User: The target is a DUF1801 domain-containing protein from the Terrabacteria group.

Target sequence: MATGKQHPHTAMPSTDELRELIARLHPHHEALYLATHALVLDAVPDVRSEVDLVDGSIGYGARQFGYGGWGMAALQAHKGYVSLFFMQGVELPDPDEVLEGSGKLLRHVKLRSVETLETRAVALRALLSAAKGLHAS

Starting antibody Fv, numbered sequentially along each chain: VH: QVQLVQSGAEVKKPGSSVKVSCKASGYFFDYLNINWVRQAPGQGLEWIGQIEPYDGETNYNAKFQGRVTITVDKSTTTAYMELSSLRSEDTAVYFCAGTIEFYEDRVLTYWGQGTTVTVSS VL: DIQMTQSPSSLSASVGDRVTITCKASQDIGDNLAWYQQKPGKAPKFLIYYADELKWGVPDRFSGSGSGTDFTLTISSLQPEDFATYFCQQAYSLPLTFGQGTKLEIK

In silico complex, binder last:
Amino acid sequence: MATGKQHPHTAMPSTDELRELIARLHPHHEALYLATHALVLDAVPDVRSEVDLVDGSIGYGARQFGYGGWGMAALQAHKGYVSLFFMQGVELPDPDEVLEGSGKLLRHVKLRSVETLETRAVALRALLSAAKGLHAS
Amino acid sequence: QVQLVQSGAEVKKPGSSVKVSCKASGYFFDYLNINWVRQAPGQGLEWIGQIEPYDGETNYNAKFQGRVTITVDKSTTTAYMELSSLRSEDTAVYFCAGTIEFYEDRVLTYWGQGTTVTVSS
Amino acid sequence: DIQMTQSPSSLSASVGDRVTITCKASQDIGDNLAWYQQKPGKAPKFLIYYADELKWGVPDRFSGSGSGTDFTLTISSLQPEDFATYFCQQAYSLPLTFGQGTKLEIK
């Protein structure tokens, strides 16, 4: 479509809430945020997502895959980076040592560029797959 | 999104106790450290204590040690702060505030609307 | 306990002004400093963490700086909605402690 806005990372948001979140992102984070969100959806194609316009975040997997209302993962924008949080990250195998954090439950990956996202994509997909399966029985 | 809704205003006599509730709505309750902070009329902010809902660990400001009990009920996603042996200087607005690792640890990210507690004879 | 001292205690300014509020910690706290805005009768509103990171959705006219013991909140072009009381808070150790507040008033 040549008649609308032509941005590589804004093609066809699925909800009004996601569109509003994107409009409020810091401009140089938009591509990274959308690429990371797309990676999550590709890694866990059946995941439900919810937009949080107060925190500028997307939650994934609330009341799915054996998770309660807290879900399996969340995507957050910060001033200089995007964080992908794993809500029970302490339980996940992390052979590539990409997880950060010292909390009792959460771990996260800070992403500062699309290049970093691409470099870590295999590890991130493995973490997402492990998170989806964590409570399978 | 995280929202914190507190119980209503209280008027208490000296020597009594008050228990304020803080209902969390949203999907992050188990990950919130719940803090209690008070503000006397025209004054600054004073931290009372916190609870880590994951393991029930509490930390209290030494000023309130022995008079305060902070608890959670995970099934209702509600935190409670009970302050005993009330005195007139305990008159304040009491806030619950949530901390989550999305931001800096120990930063009070989400705030309840406040509960006014008035201690008078 | 870590004592937090803000200055000034109050400040009068006009819309469009650049304002600066400072906060000093009684010991080195690294970058573990947060800023809050509070309007009368309302809960504090979280603005800045790690001394210089804006919470998502906070206007970029707000900025924070500093590390160690000396910290600054700056509003580059004051807007009518910015008249409030501002608090700093150290996030380094328990008990959490706050500056006494800076009341920013319209001139």
């Amino acid at each position: 479509m040549a008649t609308g806005k032509q941005h590589p990372h804004t093609a066809m948001p699925s909800t009004d809430e996601l569109r509003e979140l994107i409009a409020r992102l810091h401009p140089h984070h938009e591509a990274l945020y959308l690429a990371t969100h797309a990676l999550v959806l590709d890694a866990v194609p059946d995941v439900r997502s919810e937009v949080d316009l107060v925190d500028g975040s997307i939650g994934y997997g609330a009341r799915q895959f054996g998770y309660g209302g807290w879900g399996m993962a969340a995507l957050q924008a910060h001033k200089g980076y995007v964080s992908l949080f794993f809500m029970q990250g302490v339980e996940l195998p992390d052979p590539d040592e990409v997880l950060e954090g010292s909390g009792k439950l959460l771990r996260h990956v800070k992403l500062r560029s699309v290049e970093t996202l691409e470099t870590r994509a295999v590890a991130l997909r493995a973490l997402l797959s492990a998170a989806k399966g964590l409570h399978a029985s | 999104q995280v929202q914190l809704v507190q119980s209503g205003a209280e008027v208490k006599k000296p020597g009594s106790s008050v228990k304020v509730s803080c209902k969390a709505s949203g999907y992050f309750f188990d990950y919130l450290n719940i803090n209690w902070v008070r503000q006397a009329p025209g004054q600054g902010l004073e931290w009372i204590g916190q609870i880590e809902p994951y393991d029930g660990e509490t930390n209290y400001n030494a000023k309130f040690q022995g008079r305060v009990t902070i608890t959670v009920d995970k099934s209702t996603t509600t935190a409670y702060m009970e302050l005993s042996s009330l005195r007139s200087e305990d008159t304040a607005v009491y806030f619950c505030a949530g901390t989550i690792e999305f931001y800096e640890d120990r930063v009070l990210t989400y705030w309840g609307q406040g509960t006014t507690v008035t201690v008078s004879s | 306990d870590i004592q937090m001292t803000q200055s000034p205690s109050s400040l009068s300014a006009s819309v469009g002004d650049r304002v600066t509020i400072t906060c000093k910690a009684s010991q080195d706290i690294g970058d573990n400093l947060a800023w809050y805005q509070q309007k009368p009768g309302k809960a504090p509103k979280f603005l800045i963490y790690y001394a210089d990171e804006l919470k998502w959705g906070v206007p970029d006219r707000f900025s924070g700086s500093g590390s160690g013991t000396d910290f600054t909140l700056t509003i580059s072009s004051l807007q009518p909605e910015d008249f409030a009381t501002y608090f700093c808070q150290q996030a380094y150790s328990l008990p959490l402690t706050f500056g006494q507040g800076t009341k920013l008033e319209i001139k």

Expert: All structures and binding outcomes here come from a model, and none is measured.

User: What does Y to W at light position 49 do? This framework tyrosine lies against target H78 and hydrogen-bonds to it.

Expert: The variant is predicted to bind far worse, and the starting design remains the template. No reliable pose emerges, so the new contacts are unknown. Tryptophan is bulkier and has no hydroxyl, which may spoil the fit against the histidine.

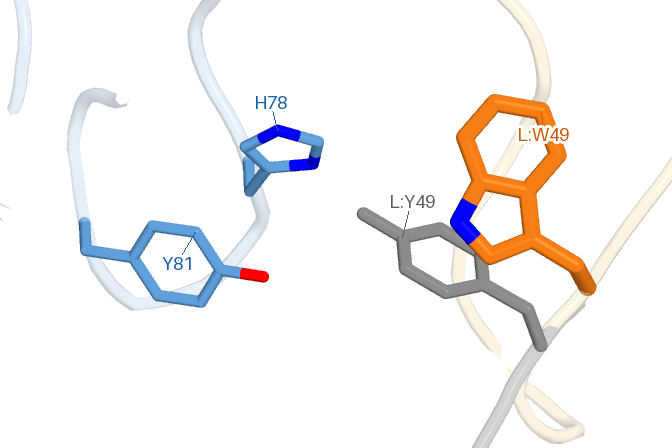
Y to W at light position 49 near target H78 and Y81, with the old side chain gray, the new one orange and target residues blue. Only one of the repeated predictions is pictured each time, with dashes for its possible hydrogen bonds; a bond that most other predictions lack is treated as absent in the text.

User: How about E to R at heavy position 101, in CDR-H3? The glutamate rests on target L106.

Expert: The predicted effect is strongly negative, and the binder has no dependable placement. Reversing the charge near target K104 and R107 may be unfavorable, or the loop may need glutamate's particular shape.

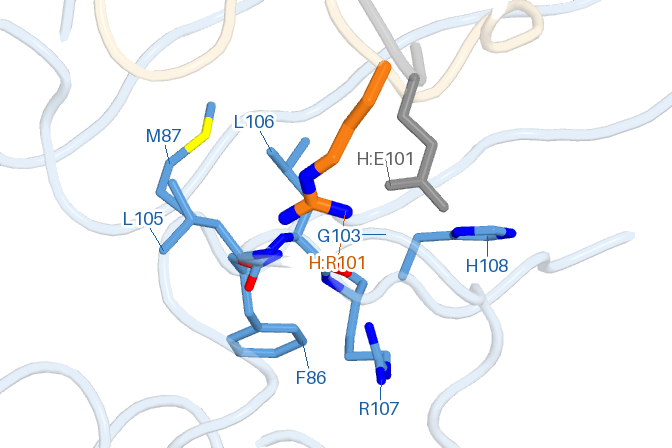
E to R at heavy position 101, overlaid on the template's pose near target G103, L106 and R107.

User: In CDR-H1, the aspartate at heavy position 30 only grazes target L105. What happens with D to I?

Expert: This variant is predicted to bind better and becomes the template. The isoleucine settles against target L105, although heavy Y31 loses its hydrogen bond to the backbone of target M87. A hydrophobic neighbor probably suits the leucine better than a charged one.

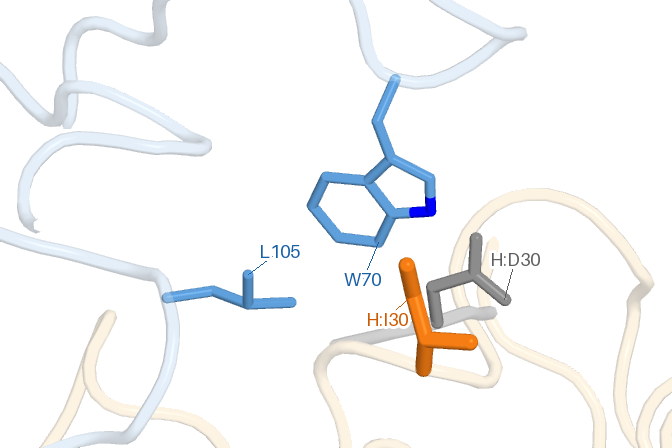
D to I at heavy position 30, with target W70 and L105.

User: What about F to R at heavy position 28 together with D to G at heavy position 55? The phenylalanine leans on target W70, and the CDR-H2 aspartate forms a salt bridge with target K104.

Expert: The pair is predicted to bind worse, so neither replacement is kept. The arginine only brushes target D52, D55, S57 and W70, while the glycine makes no lasting contact. Losing the salt bridge or putting a charge beside the tryptophan could each be responsible.

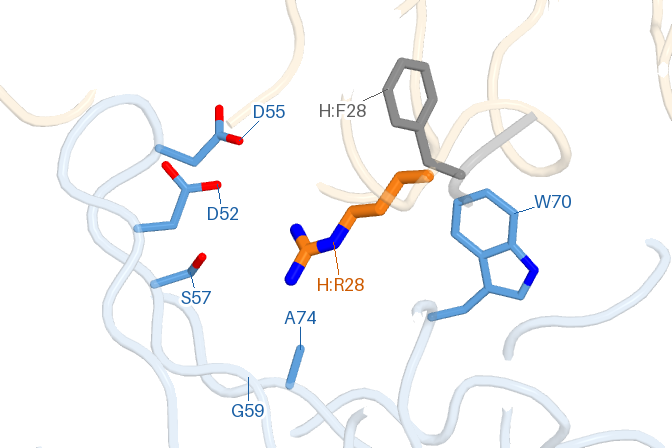
F to R at heavy position 28, with target D52, D55, S57 and W70.

User: Take Y to L at heavy position 27 with Y to H at heavy position 110. The first tyrosine touches target G69, and the second sits against target D55 and hydrogen-bonds to it.

Expert: Together their predicted effect is negative, and the template stands. The leucine meets target G68 and G69, but the histidine hardly reaches target D55. Heavy Y31 also leaves target W70, and heavy E101 loses a hydrogen bond to the backbone of target G103. Histidine may be too short to replace the tyrosine's hydroxyl, though neither replacement is tested alone.

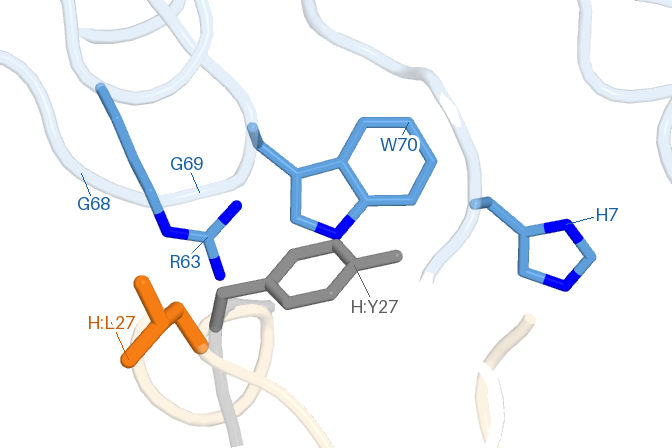
Y to L at heavy position 27, with target G68, G69 and W70.

User: In the template, the CDR-L2 glutamate at light position 53 skims target H78, K79 and Y81. How does E to D fare?

Expert: It is predicted to bind better and is carried forward. The aspartate nestles against target H78 and K79 and hydrogen-bonds to the lysine's backbone. Light D52 gains packing and a salt bridge with that lysine, and light W56 gains a hydrogen bond to the backbone of target L21. The shorter side chain probably lets the loop sit closer while keeping its charge.

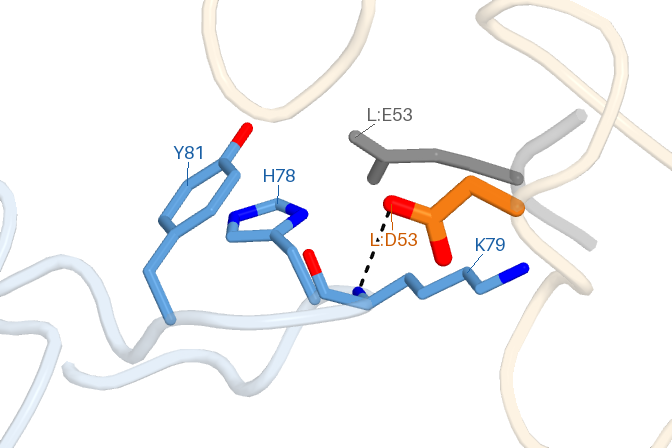
E to D at light position 53, with target H78, K79 and Y81.

User: And E to Q at heavy position 57? This CDR-H2 glutamate makes a salt bridge with target K104.

Expert: The variant is predicted to bind about the same, so the template keeps its glutamate. Glutamine hydrogen-bonds to the same lysine. A neutral polar partner seems sufficient here, perhaps because heavy D55 already supplies a negative charge.

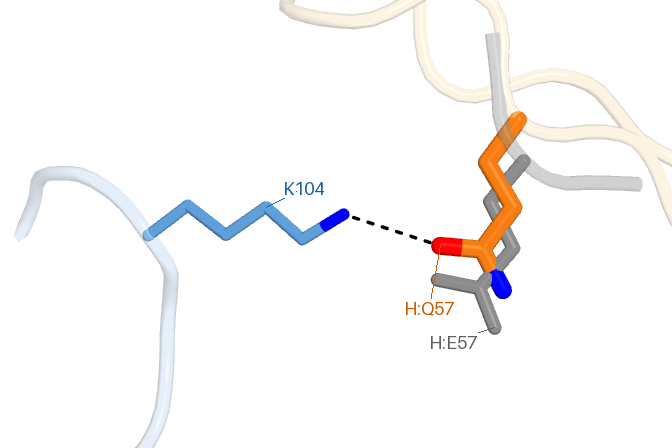
E to Q at heavy position 57, with target K104.

User: What follows from Y to S at heavy position 103? This CDR-H3 tyrosine both packs against and hydrogen-bonds to target D55 and Q76.

Expert: The predicted effect is large and negative, so the tyrosine stays. Serine holds no steady contact with the target. Heavy F102 comes away from target W70 and M87, and heavy Y110 no longer packs against target D55, although light W56 gains a hydrogen bond to the backbone of target L53. The ring likely carries the hydroxyl out to its partners and braces neighboring residues.

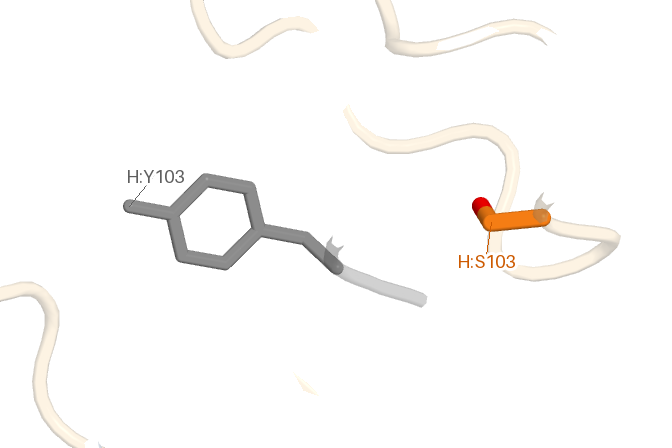
Y to S at heavy position 103, with the old binder overlaid on the new pose.

User: Heavy E101 now hydrogen-bonds to the backbone of target S102 and G103, besides touching target L106. What does E to T at this position do?

Expert: Threonine is predicted to bind much worse and is not adopted. The complex is too uncertain to read contacts from. Since both arginine and threonine fare poorly, this target loop may need a carboxylate with enough reach to meet its backbone.

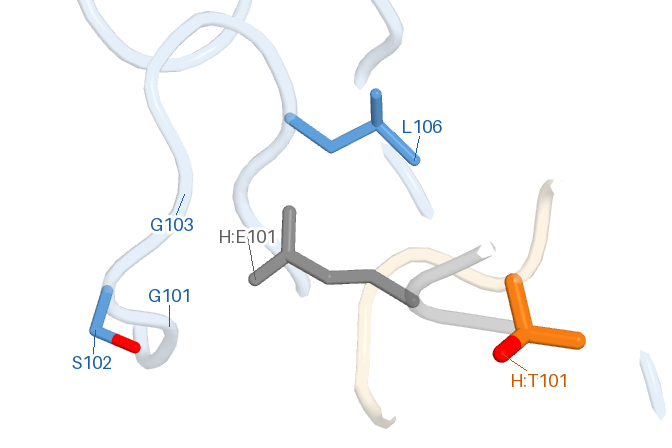
E to T at heavy position 101, overlaid on the template's pose near target S102, G103 and L106.

User: Next door, the phenylalanine sits among target W70, A74, F85, M87 and L106. How does F to V at heavy position 102 turn out?

Expert: This variant is predicted to bind far worse, leaving the template unchanged. Valine reaches only target Q76 and F85. Heavy E101 loses target L106, and heavy Y103 loses its packing on target D55 and its hydrogen bond to target Q76. Valine is probably too small to fill this hydrophobic patch and anchor the loop.

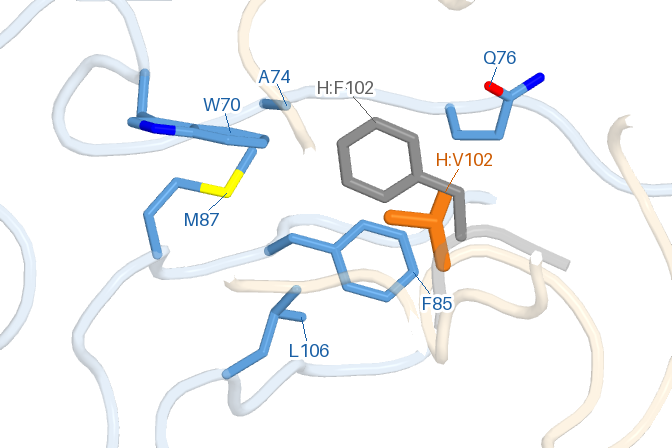
F to V at heavy position 102, with target W70, F85, M87 and L106.

User: Consider E to V at heavy position 101 with W to L at light position 56. The glutamate contacts target S102, G103 and L106. The CDR-L2 tryptophan covers target L21, R24, L53, D55 and G56 and hydrogen-bonds to the backbone of target L21.

Expert: The predicted effect is sharply negative, with no trustworthy pose, and both replacements are dropped. Neither new side chain can hydrogen-bond, and leucine offers less surface than tryptophan. Losing the glutamate could explain the result by itself, so the tryptophan's importance remains unclear.

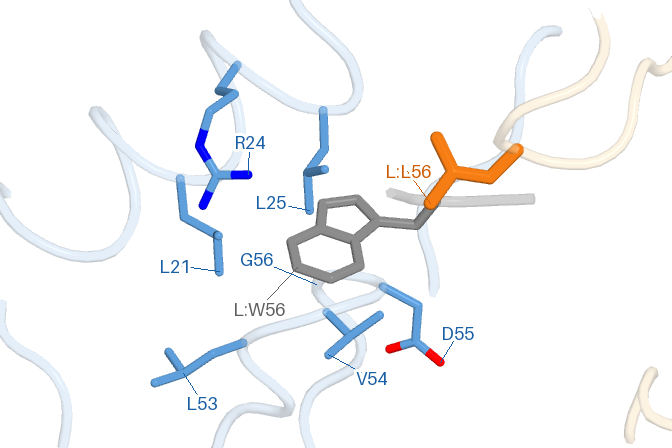
W to L at light position 56, with target L21, R24, L53 and D55.

User: What about Y to A at heavy position 31? This CDR-H1 tyrosine lies across target W70, M87, L105 and L106.

Expert: Alanine is predicted to bind much worse, and the tyrosine is retained. The methyl group makes only glancing contact with target L105 and L106. Heavy F102 also loses target W70, and heavy Y103 lets go of target Q76. The rings at heavy positions 31 and 102 share several partners and probably support each other.

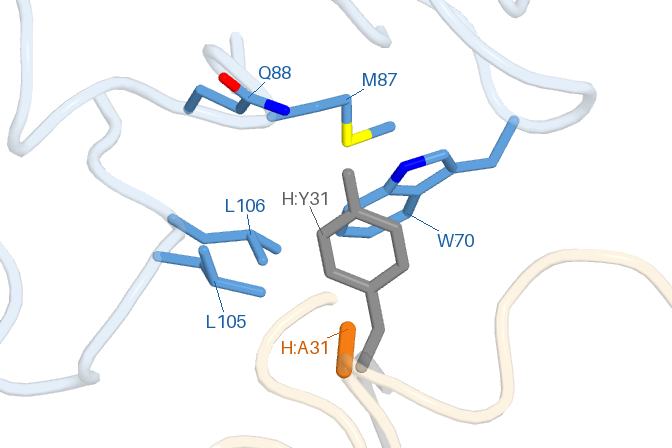
Y to A at heavy position 31, with target W70, M87, L105 and L106.

User: How does F to A at heavy position 28 do alongside D to P at heavy position 105? The phenylalanine rests on target W70, and the CDR-H3 aspartate just brushes target S102.

Expert: The predicted effect is positive, and both replacements enter the template. Alanine still touches target W70, while proline has no stable target contact. Heavy E52 gains packing against target K104, and heavy E101 gains a hydrogen bond to target S102 while leaving target L106. Proline may stiffen the loop, or alanine may ease crowding, but the credit cannot be divided.

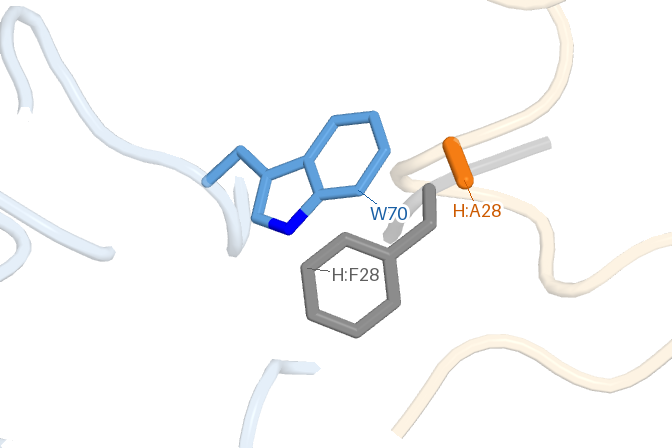
F to A at heavy position 28, with target W70.

User: What of E to D at heavy position 101 with Y to F at heavy position 103? The glutamate touches target G101 and hydrogen-bonds to target S102, including its backbone. The tyrosine lies against target D55 and Q76 and hydrogen-bonds to the aspartate.

Expert: The pair is predicted to bind far worse and is set aside. No convincing pose is found. Aspartate keeps the charge with less reach, and phenylalanine keeps the ring without the hydroxyl. Either could break a needed hydrogen bond.

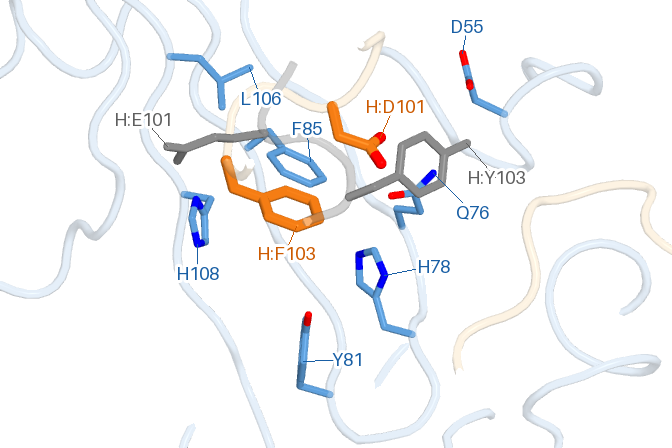
E to D at heavy position 101 and Y to F at heavy position 103, overlaid on the template's pose near target D55, Q76 and L106.

User: And Y to K at light position 49, where the tyrosine still packs against and hydrogen-bonds to target H78?

Expert: Its predicted effect is heavily negative, so the template holds. The binder again lacks a reliable placement. Together with the tryptophan result, this suggests that the histidine favors tyrosine's particular combination of ring size and hydroxyl.

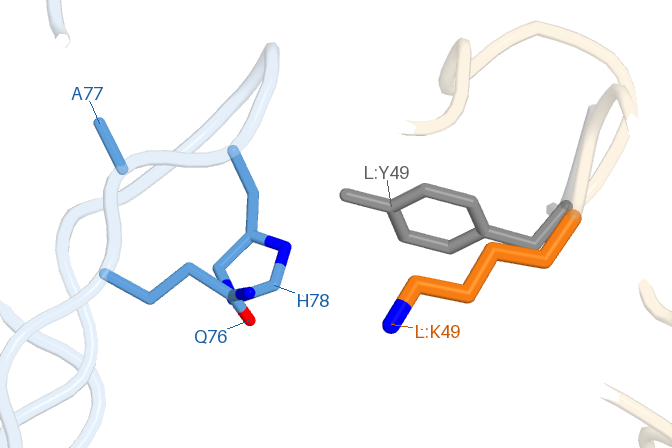
Y to K at light position 49, overlaid on the template's pose near target Q76, A77 and H78.

User: Which design is best overall, and what does this target want from a binder?

Expert: The best carries F to A at heavy position 28, D to I at heavy position 30, D to P at heavy position 105 and E to D at light position 53. It is predicted to bind far better than the start, with a confidently modelled interface.

Final sequence: VH: QVQLVQSGAEVKKPGSSVKVSCKASGYAFIYLNINWVRQAPGQGLEWIGQIEPYDGETNYNAKFQGRVTITVDKSTTTAYMELSSLRSEDTAVYFCAGTIEFYEPRVLTYWGQGTTVTVSS VL: DIQMTQSPSSLSASVGDRVTITCKASQDIGDNLAWYQQKPGKAPKFLIYYADDLKWGVPDRFSGSGSGTDFTLTISSLQPEDFATYFCQQAYSLPLTFGQGTKLEIK

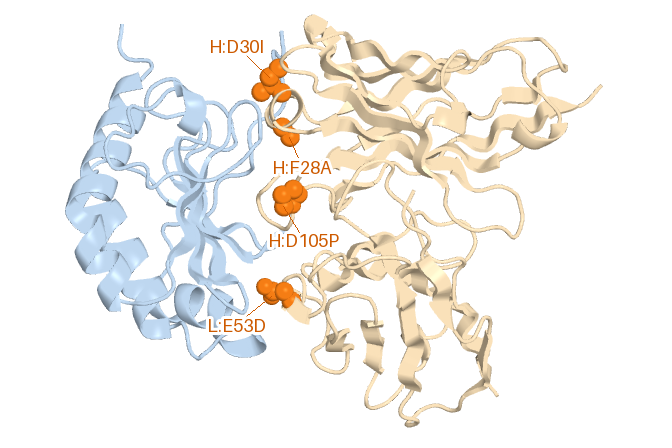
The whole final complex, with the target pale blue, the binder pale orange and side chains that differ from the start as orange spheres.

The predictions favor aromatic rings at heavy positions 31 and 102 over the hydrophobic patch around target W70 and M87, with isoleucine at heavy position 30 against target L105. They favor tyrosine at heavy position 103 for target D55 and Q76, tyrosine at light position 49 for target H78, and glutamate at heavy position 101 for the loop around target S102. Aspartate at light position 53 suits target H78 and K79, while either glutamate or glutamine at heavy position 57 serves target K104.

Heavy A28 and P105 are favored as a pair, and the case for keeping heavy Y27, heavy D55, heavy Y110 and light W56 rests only on combined replacements. Above all, the predictions argue against shrinking the rings at heavy positions 31, 102 and 103, or replacing heavy E101 or light Y49.